# Shaping a minibinder for a Fis family transcriptional regulator

The target is a Fis family transcriptional regulator from Microbacteriaceae.

Target sequence: MRWDDLFDDLAGELQGALDDEAARRAVDEERLRVGRLTVRERLVALAESSSAPVSLQLSDGSIVAVRPKAFGSDWLSAELLAESGRARVCIVPTAGIASLVLSEEQLIASLREPAASGPGDLSGRLGLAFALRDLGRRRRQCEFVVTTGTIVGTIDRVARDHVDVAVHERGVARRARDVVAYRIIPLEDLRLVILAGD

Starting binder: NDDDSSEPIMVIPSDDGSVLALVFRQRDPDDGEVSYWIYVIDRDLEVVKEVVLVGDYSLAEVADAARQAIAEVLQ

Computed backbone of the complex, before any changes:
């Protein structure tokens, strides 16, 4: 046997073994990464992969279809899709999501690594209360979906764990004489906040 | 659209970096009146103080109000 032939045979076997080991390490590293994913990260990855609607089961059992737009630390903004064909902007607290209802294609897309956020991405770190403060500062009329029904009104203030809503008729400005009630809503009870004016 | 288009007009850290003031300018949708909303947030991103200035203030006056709000939190 020539020395060159022997080394070629051994080099081929060694390269095959090294290629097999690299493939196994890559699979193991991917399993570790996937095991560390949060639900929020899976939603972000899904939204980055497609503009297709995502089906969310809310904690009251109802299912809504949304197109995610932006993500905060414990909430997302989205277009809420209705059978009427009108899309409305909504805020979805992640604590109000009971499950994600995904196709196999969406499941795979949700497992991708989402784009990295820099340390200065403050908007992605702000919580639900801050998002609600923005709506209140803008005096946006909203529908507040809670377990017991829907409240229509304007945010008067947001505190650490609740929101004050002045209840008034849809389409009527928040004036003192037009407010029919005041509701204090714990943030943990919000399932969906739908912005009026679509 | 509604939740990602609001940017603060000022971001003022405390000297020790323990809190941050975010300042927003808002025009009232009904009567056009300008107001400035100052949120002092801590390292946990919790709002620990809110100050609202209604009227036509200079940016220097608004920054002074934000620094005062920070000082009151740190007392």
């Amino acid at each position: 046997m020539r020395w060159d032939d022997l080394f070629d045979d051994l080099a081929g076997e060694l390269q095959g073994a090294l290629d097999d080991e690299a493939a196994r390490r890559a699979v193991d590293e991917e399993r570790l990464r996937v095991g560390r994913l949060t639900v929020r990260e899976r939603l972000v990855a899904l939204a980055e992969s497609s503009s297709a609607p995502v089906s969310l089961q809310l904690s009251d059992g109802s299912i809504v279809a949304v197109r995610p737009k932006a993500f905060g630390s414990d909430w997302l903004s989205a277009e809420l899709l209705a059978e009427s064909g009108r899309a409305r902007v909504c805020i979805v607290p992640t604590a109000g999501i009971a499950s994600l209802v995904l196709s196999e294609e969406q499941l795979i897309a949700s497992l991708r690594e989402p784009a990295a956020s820099g340390p200065g991405d403050l908007s992605g770190r702000l919580g639900l209360a801050f998002a609600l403060r923005d709506l209140g500062r803008r005096r946006r009329q909203c529908e507040f979906v809670v377990t017991t029904g829907t409240i229509v009104g304007t945010i008067d203030r947001v505190a650490r764990d609740h929101v004050d809503v002045a209840v008034h008729e849809r389409g009527v400005a928040r004036r003192a004489r037009d407010v029919v009630a005041y509701r204090i809503i714990p943030l943990e009870d919000l399932r969906l906040v739908i912005l009026a004016g679509d | 659209n509604d939740d990602d288009s609001s940017e603060p007009i000022m971001v003022i850290p405390s000297d020790d970096g323990s809190v941050l003031a975010l300042v927003f300018r808002q025009r009232d949708p009904d009567d056009g009146e300008v107001s400035y909303w100052i949120y002092v947030i801590d390292r946990d991103l919790e709002v620990v103080k809110e100050v609202v200035l209604v009227g036509d203030y200079s940016l220097a006056e608004v920054a002074d109000a934000a620094r005062q709000a920070i000082a009151e939190v740190l007392q």

All structures and outcomes here come from computation, and none has been measured in an experiment.

## The amino terminus and the strands

Q: The starting binder is our baseline, and its loop residue Asp4 has no lasting contact with the target. Does Asp4Lys do anything to binding at all?

A: Yes, it is predicted to weaken it, so Asp4 stays. The variant cannot be placed reliably on the target. Reversing a negative charge may be unwelcome near this arginine-rich site, but no direct contact explains the loss.

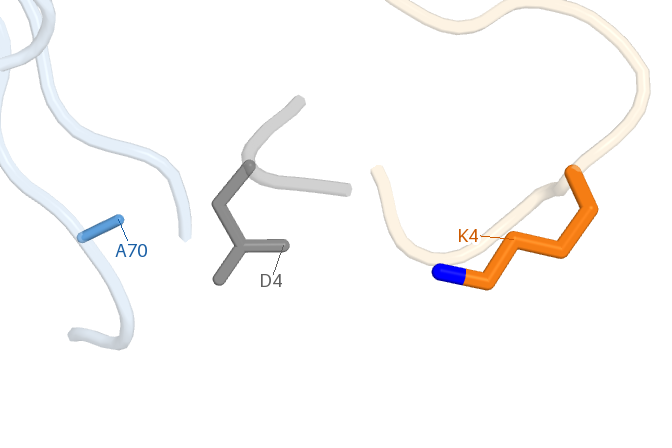
Asp4Lys overlaid on the baseline pose near target Ala70, with the old side chain gray, the new one orange and the target blue. Throughout, dashed lines are the polar contacts of just the one model drawn; the description keeps to bonds found in a majority of the models.

Q: Binder Gln26, on strand 2, rests against target Arg137 and Arg138, while binder Leu45, in a loop, lies against target Leu122 and Arg125. In which direction does Gln26Val + Leu45Lys push binding?

A: Downward, by prediction, and neither substitution is kept. No dependable bound arrangement emerges. Valine gives up a polar amide and lysine brings positive charge toward an arginine, so either could be responsible.

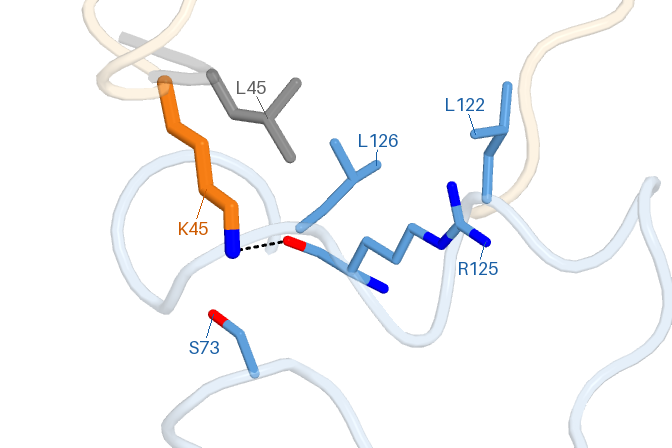
Leu45Lys with target Ser73, Leu122, Arg125 and Leu126.

Q: The binder's loop residue Asp2 forms a salt bridge with target Arg140. Is Asp2Asn better, worse or the same for binding?

A: About the same in the model, so the baseline stands. Uncharged Asn2 holds no steady contact, which suggests the bridge is worth little, as is common for exposed charge pairs at a chain's end.

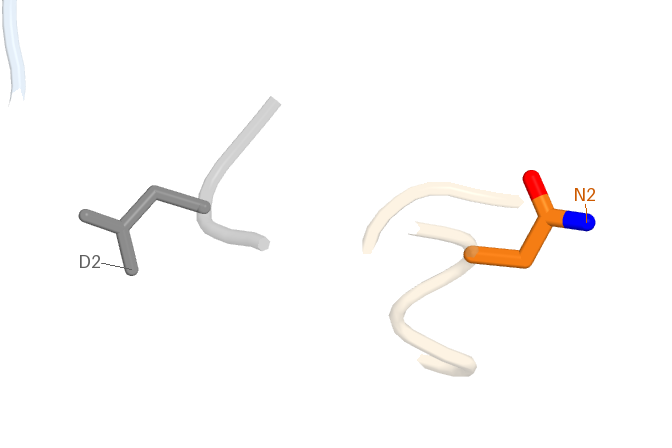
Asp2Asn, with the old binder overlaid on the new pose and no target residue near enough to draw.

Q: Binder Glu50, on strand 4, has no regular partner on the target. Will Glu50Thr let the binder engage more strongly?

A: No, less strongly, according to the prediction, and we keep Glu50. The variant's placement is uncertain, so contacts offer no explanation. Losing a longer-range attraction to the target's arginines is one possibility.

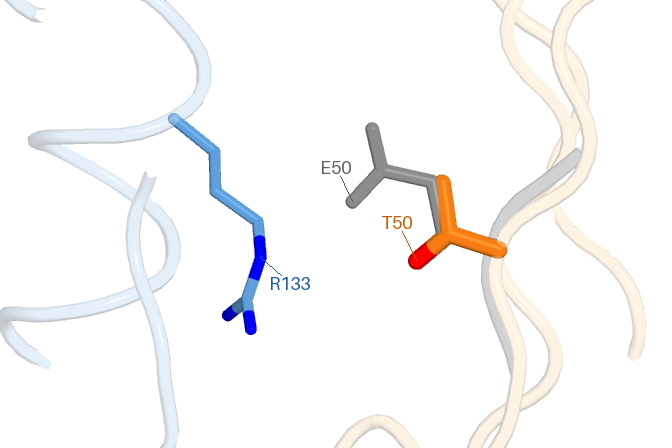
Glu50Thr overlaid on the baseline pose, with target Arg133.

## Around target Phe130 and Arg137

Q: Binder Phe24, on strand 2, sits against target Phe130 and Arg137. Would Phe24Met disrupt binding?

A: Yes, modelled binding suffers, and the substitution is dropped. There is no trustworthy complex to inspect. A flat ring can lie against both another ring and an arginine, and flexible methionine probably makes a poor stand-in.

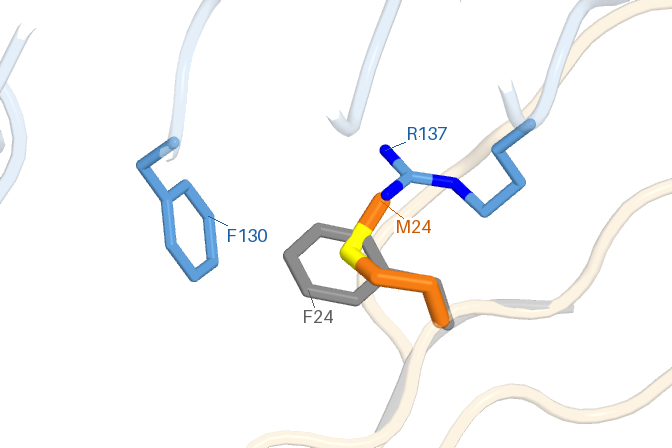
Phe24Met overlaid on the baseline pose, with target Phe130 and Arg137.

Q: On the same strand, binder Leu22 touches target Leu122 and Phe130. If Leu22Ala were the only difference from the baseline, would binding remain the same?

A: No, it is expected to decrease, so Leu22 remains. The model finds no convincing position for this variant. Alanine's methyl group is probably too short to cover the hydrophobic patch that leucine reaches.

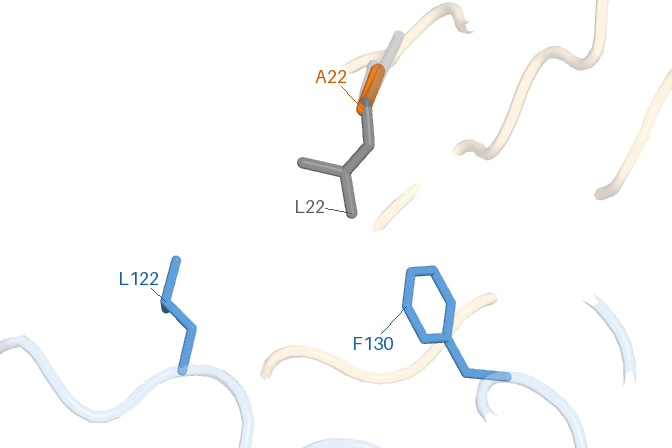
Leu22Ala with target Leu122 and Phe130.

Q: Recall that binder Phe24 meets target Phe130 and Arg137, and binder Leu45 meets target Leu122 and Arg125. Does Phe24Tyr + Leu45Lys do anything to binding?

A: Yes, it weakens predicted binding and leaves the docking uncertain, so the pair is discarded. Lys45 has now appeared in two weaker variants. That casts suspicion on a positive charge beside target Arg125, though neither round isolates it.

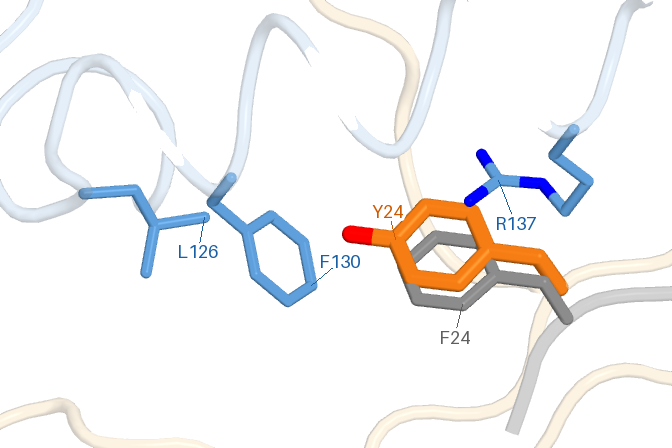
Phe24Tyr with target Leu126, Phe130 and Arg137.

Q: Binder Gln26 still lies against target Arg137 and Arg138. In which direction does Gln26Asn push binding?

A: Upward, the computation says, and this becomes the baseline. Asn26 stays against target Arg137 and hydrogen bonds to its backbone. Elsewhere, binder Asp3 gains a salt bridge and a backbone hydrogen bond with target Arg138, and binder Ser6 gains a hydrogen bond to target Arg137. Shortening the side chain by one carbon seems to position the amide better and may help other residues settle in.

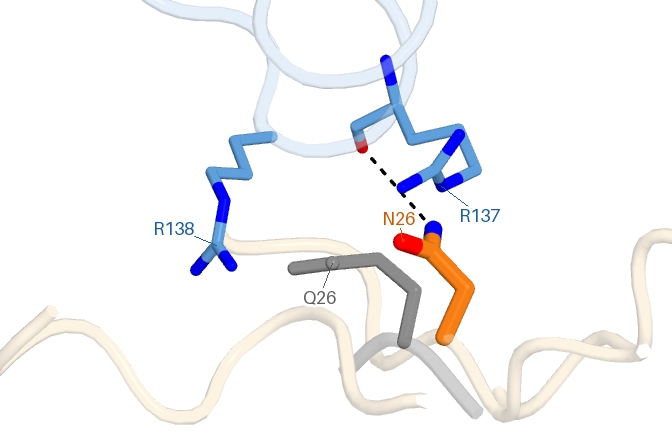
Gln26Asn with target Arg137 and Arg138.

Q: Binder Phe24 contacts target Phe130 and Arg137, and binder Ile41, on strand 3, also touches that phenylalanine. Is Phe24Tyr + Ile41Leu better, worse or the same as the baseline?

A: Better, as modelled, and both substitutions carry forward. Each new residue keeps its predecessor's partners, while binder Leu22 regains contact with target Leu122. The hydrophobic patch may fit more snugly, but we cannot divide the credit. Tyr24 is at least tolerated in this company, which adds to the suspicion about Lys45.

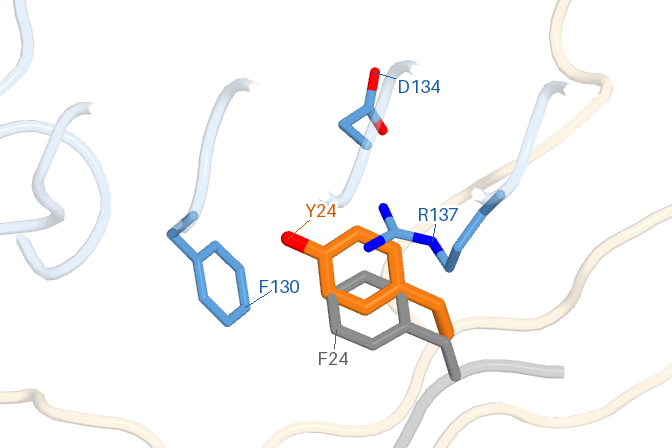
Phe24Tyr with target Phe130, Asp134 and Arg137.

## Along the target's run of arginines

Q: In the current baseline, binder Asp2 no longer has a steady target partner. Will Asp2Asn let this binder engage more strongly?

A: No, it is predicted to engage about as strongly, and Asp2 stays. Asn2 finds no partner either. Binder Leu22 loses touch with target Leu122, hinting that this particular contact matters little.

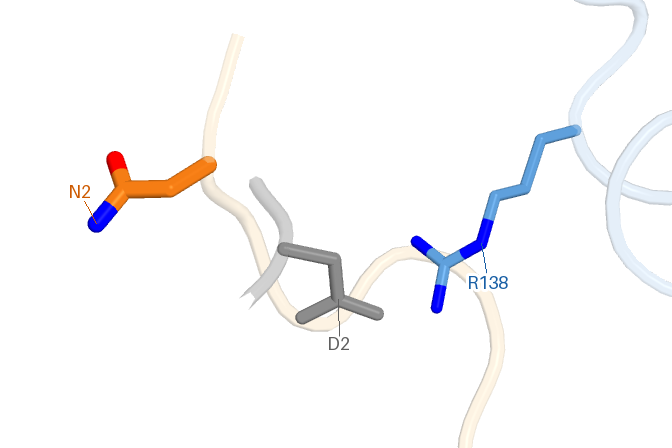
Asp2Asn with target Arg138.

Q: Binder Trp37, on strand 3, lies against target Arg137. Would Trp37Phe disrupt binding?

A: Yes, predicted binding falls sharply, so we retain Trp37. Phe37 still touches the arginine, but binder Ser6 loses its hydrogen bond to target Arg137, along with its backbone hydrogen bond and packing with target Arg138. The larger indole ring may hold this stretch of the interface in an arrangement that other contacts depend on.

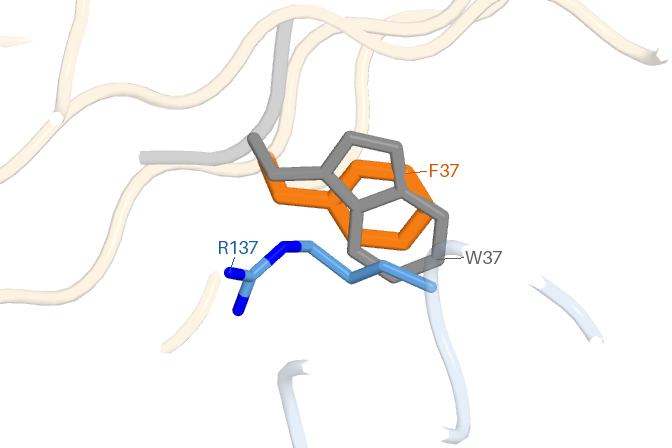
Trp37Phe with target Arg137.

Q: Binder Ser6, on strand 1, hydrogen bonds to target Arg137 and nestles against target Arg138 with a backbone hydrogen bond. If Ser6Asn were the only change, would binding remain the same?

A: No, computed binding decreases, and Ser6 is kept. Asn6 hydrogen bonds to target Arg138 but gives up the rest of serine's network. The site probably suits a small hydroxyl better than a bulkier amide.

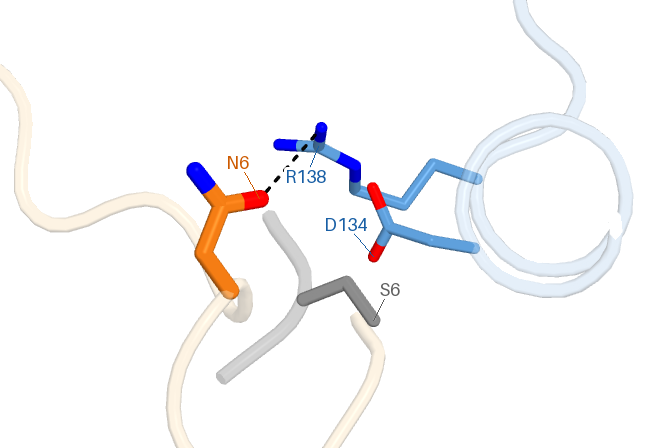
Ser6Asn with target Asp134 and Arg138, the old binder overlaid on the new pose.

Q: Binder Asp28, on strand 2, makes a salt bridge with target Arg139. Does Asp28Tyr do anything to binding?

A: Yes, it is predicted to strengthen it, and Tyr28 joins the baseline. The tyrosine lies against target Arg139 and hydrogen bonds to the backbone of target Arg137. The binder shifts, and its Asp31 and Glu33 now form salt bridges with target Arg139.

In exchange, binder Leu22 leaves target Leu122, binder Tyr24 leaves target Phe130, and binder Asn26 loses its bond to the target backbone. The trade may pay because the ring adds packing while nearby acids take over the charge pairing.

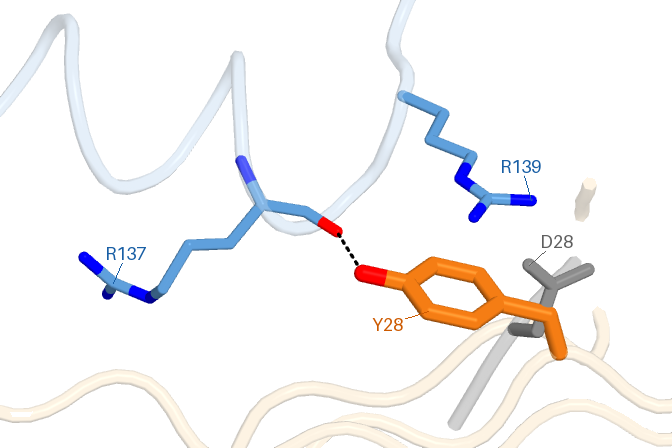
Asp28Tyr with target Arg137 and Arg139.

Q: Binder Asp2 now sits close to target Asp198, another negative charge. In which direction does Asp2Gln push binding?

A: Nowhere much; predicted binding stays put, as does the baseline. Gln2 removes the like-charge pairing without finding a partner, and binder Glu50 gains a salt bridge with target Arg133. A mobile chain end may make the repulsion easy to escape anyway.

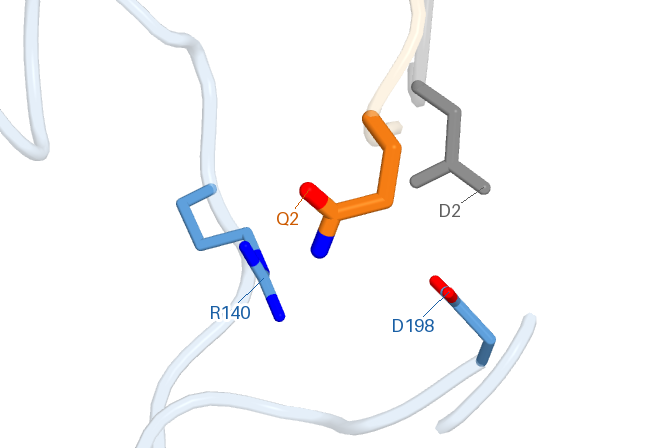
Asp2Gln with target Arg140 and Asp198.

Q: Binder Asn26 continues to rest on target Arg137. Is Asn26Asp better, worse or the same for binding?

A: Far worse in the prediction, so Asn26 stays. Yet Asp26 keeps the packing and adds a salt bridge to that arginine. Binder Tyr24 and Tyr39 also gain contact with target Phe130, and binder Leu45 with target Leu122. These gains do not explain the result. Perhaps stripping water from a charged group here costs more than the bridge repays.

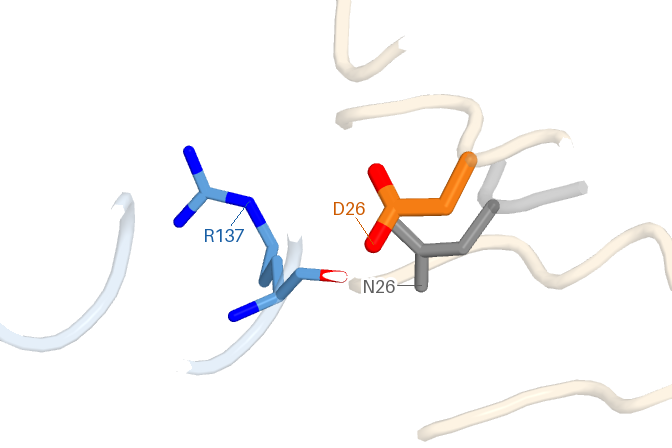
Asn26Asp with target Arg137.

## The flanks at target Arg139 and Arg125

Q: Binder Glu33, on strand 3, pairs its charge with target Arg139. Will Glu33Met let the binder engage more strongly?

A: No, about as strongly in the model, and the baseline is unchanged. Met33 makes no lasting contact. Binder Asp4 picks up a salt bridge with target Arg139, while binder Leu22 slips off target Phe130. One acid seems able to cover for another here.

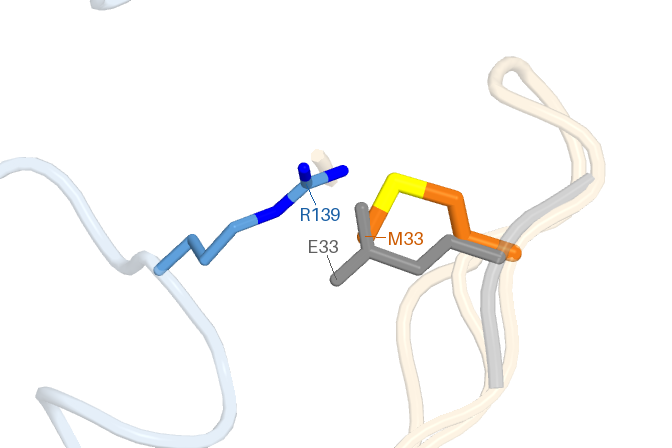
Glu33Met with target Arg139.

Q: Binder Tyr28 leans on target Arg139 and bonds to the backbone of target Arg137, while binder Leu45 touches target Arg125. Would Tyr28Lys + Leu45Glu disrupt binding?

A: Yes, the predicted loss is large, and neither substitution is adopted. No reliable bound structure emerges. Lys28 trades a ring for a charge that target Arg139 may repel, and Glu45 may sacrifice nonpolar packing despite complementing an arginine's charge. Their effects cannot be separated.

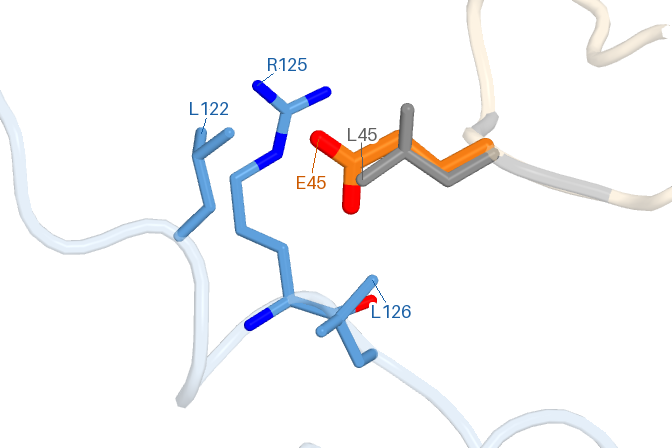
Leu45Glu overlaid on the baseline pose, with target Leu122, Arg125 and Leu126.

## The whole interface

The best design carries Phe24Tyr + Gln26Asn + Asp28Tyr + Ile41Leu. It is predicted to bind far better than the starting binder, and its interface is modelled with confidence.

Final binder: NDDDSSEPIMVIPSDDGSVLALVYRNRYPDDGEVSYWIYVLDRDLEVVKEVVLVGDYSLAEVADAARQAIAEVLQ

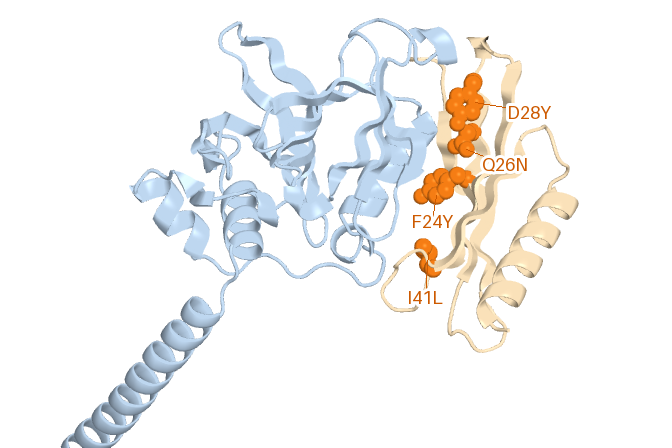
The final complex, with the target pale blue, the binder pale orange and the side chains that differ from the start as orange spheres.

The predictions favor a binder that surrounds target Arg137 with aromatic and neutral polar side chains. That means a large ring at binder Trp37, an aromatic residue at position 24, a short uncharged amide at Asn26 and a small hydroxyl at Ser6. Binder Tyr28 extends this group toward target Arg139. Binder Tyr39 touches target Arg133 and Arg137, and binder Val47 touches target Arg133, though neither is tested by substitution.

Toward target Phe130 and Arg125, the favored design presents leucines at binder positions 22, 41 and 45. Only Leu22 is tested alone, so the case for the others is less direct. Around the edges, the predictions support keeping binder Asp4 and Glu50, while positions 2 and 33 tolerate the neutral replacements tried.

They argue against shrinking binder Trp37 or Leu22, removing the ring at position 24, or enlarging Ser6, and more tentatively against lysine at position 28 or either charge at position 45. Above all, a target arginine does not always call for an acid. Aspartate fares worse than asparagine at binder position 26 and worse than tyrosine at position 28, so predicted binding is best served by rings and neutral hydrogen bonding groups at the center, with negative charge at the rim.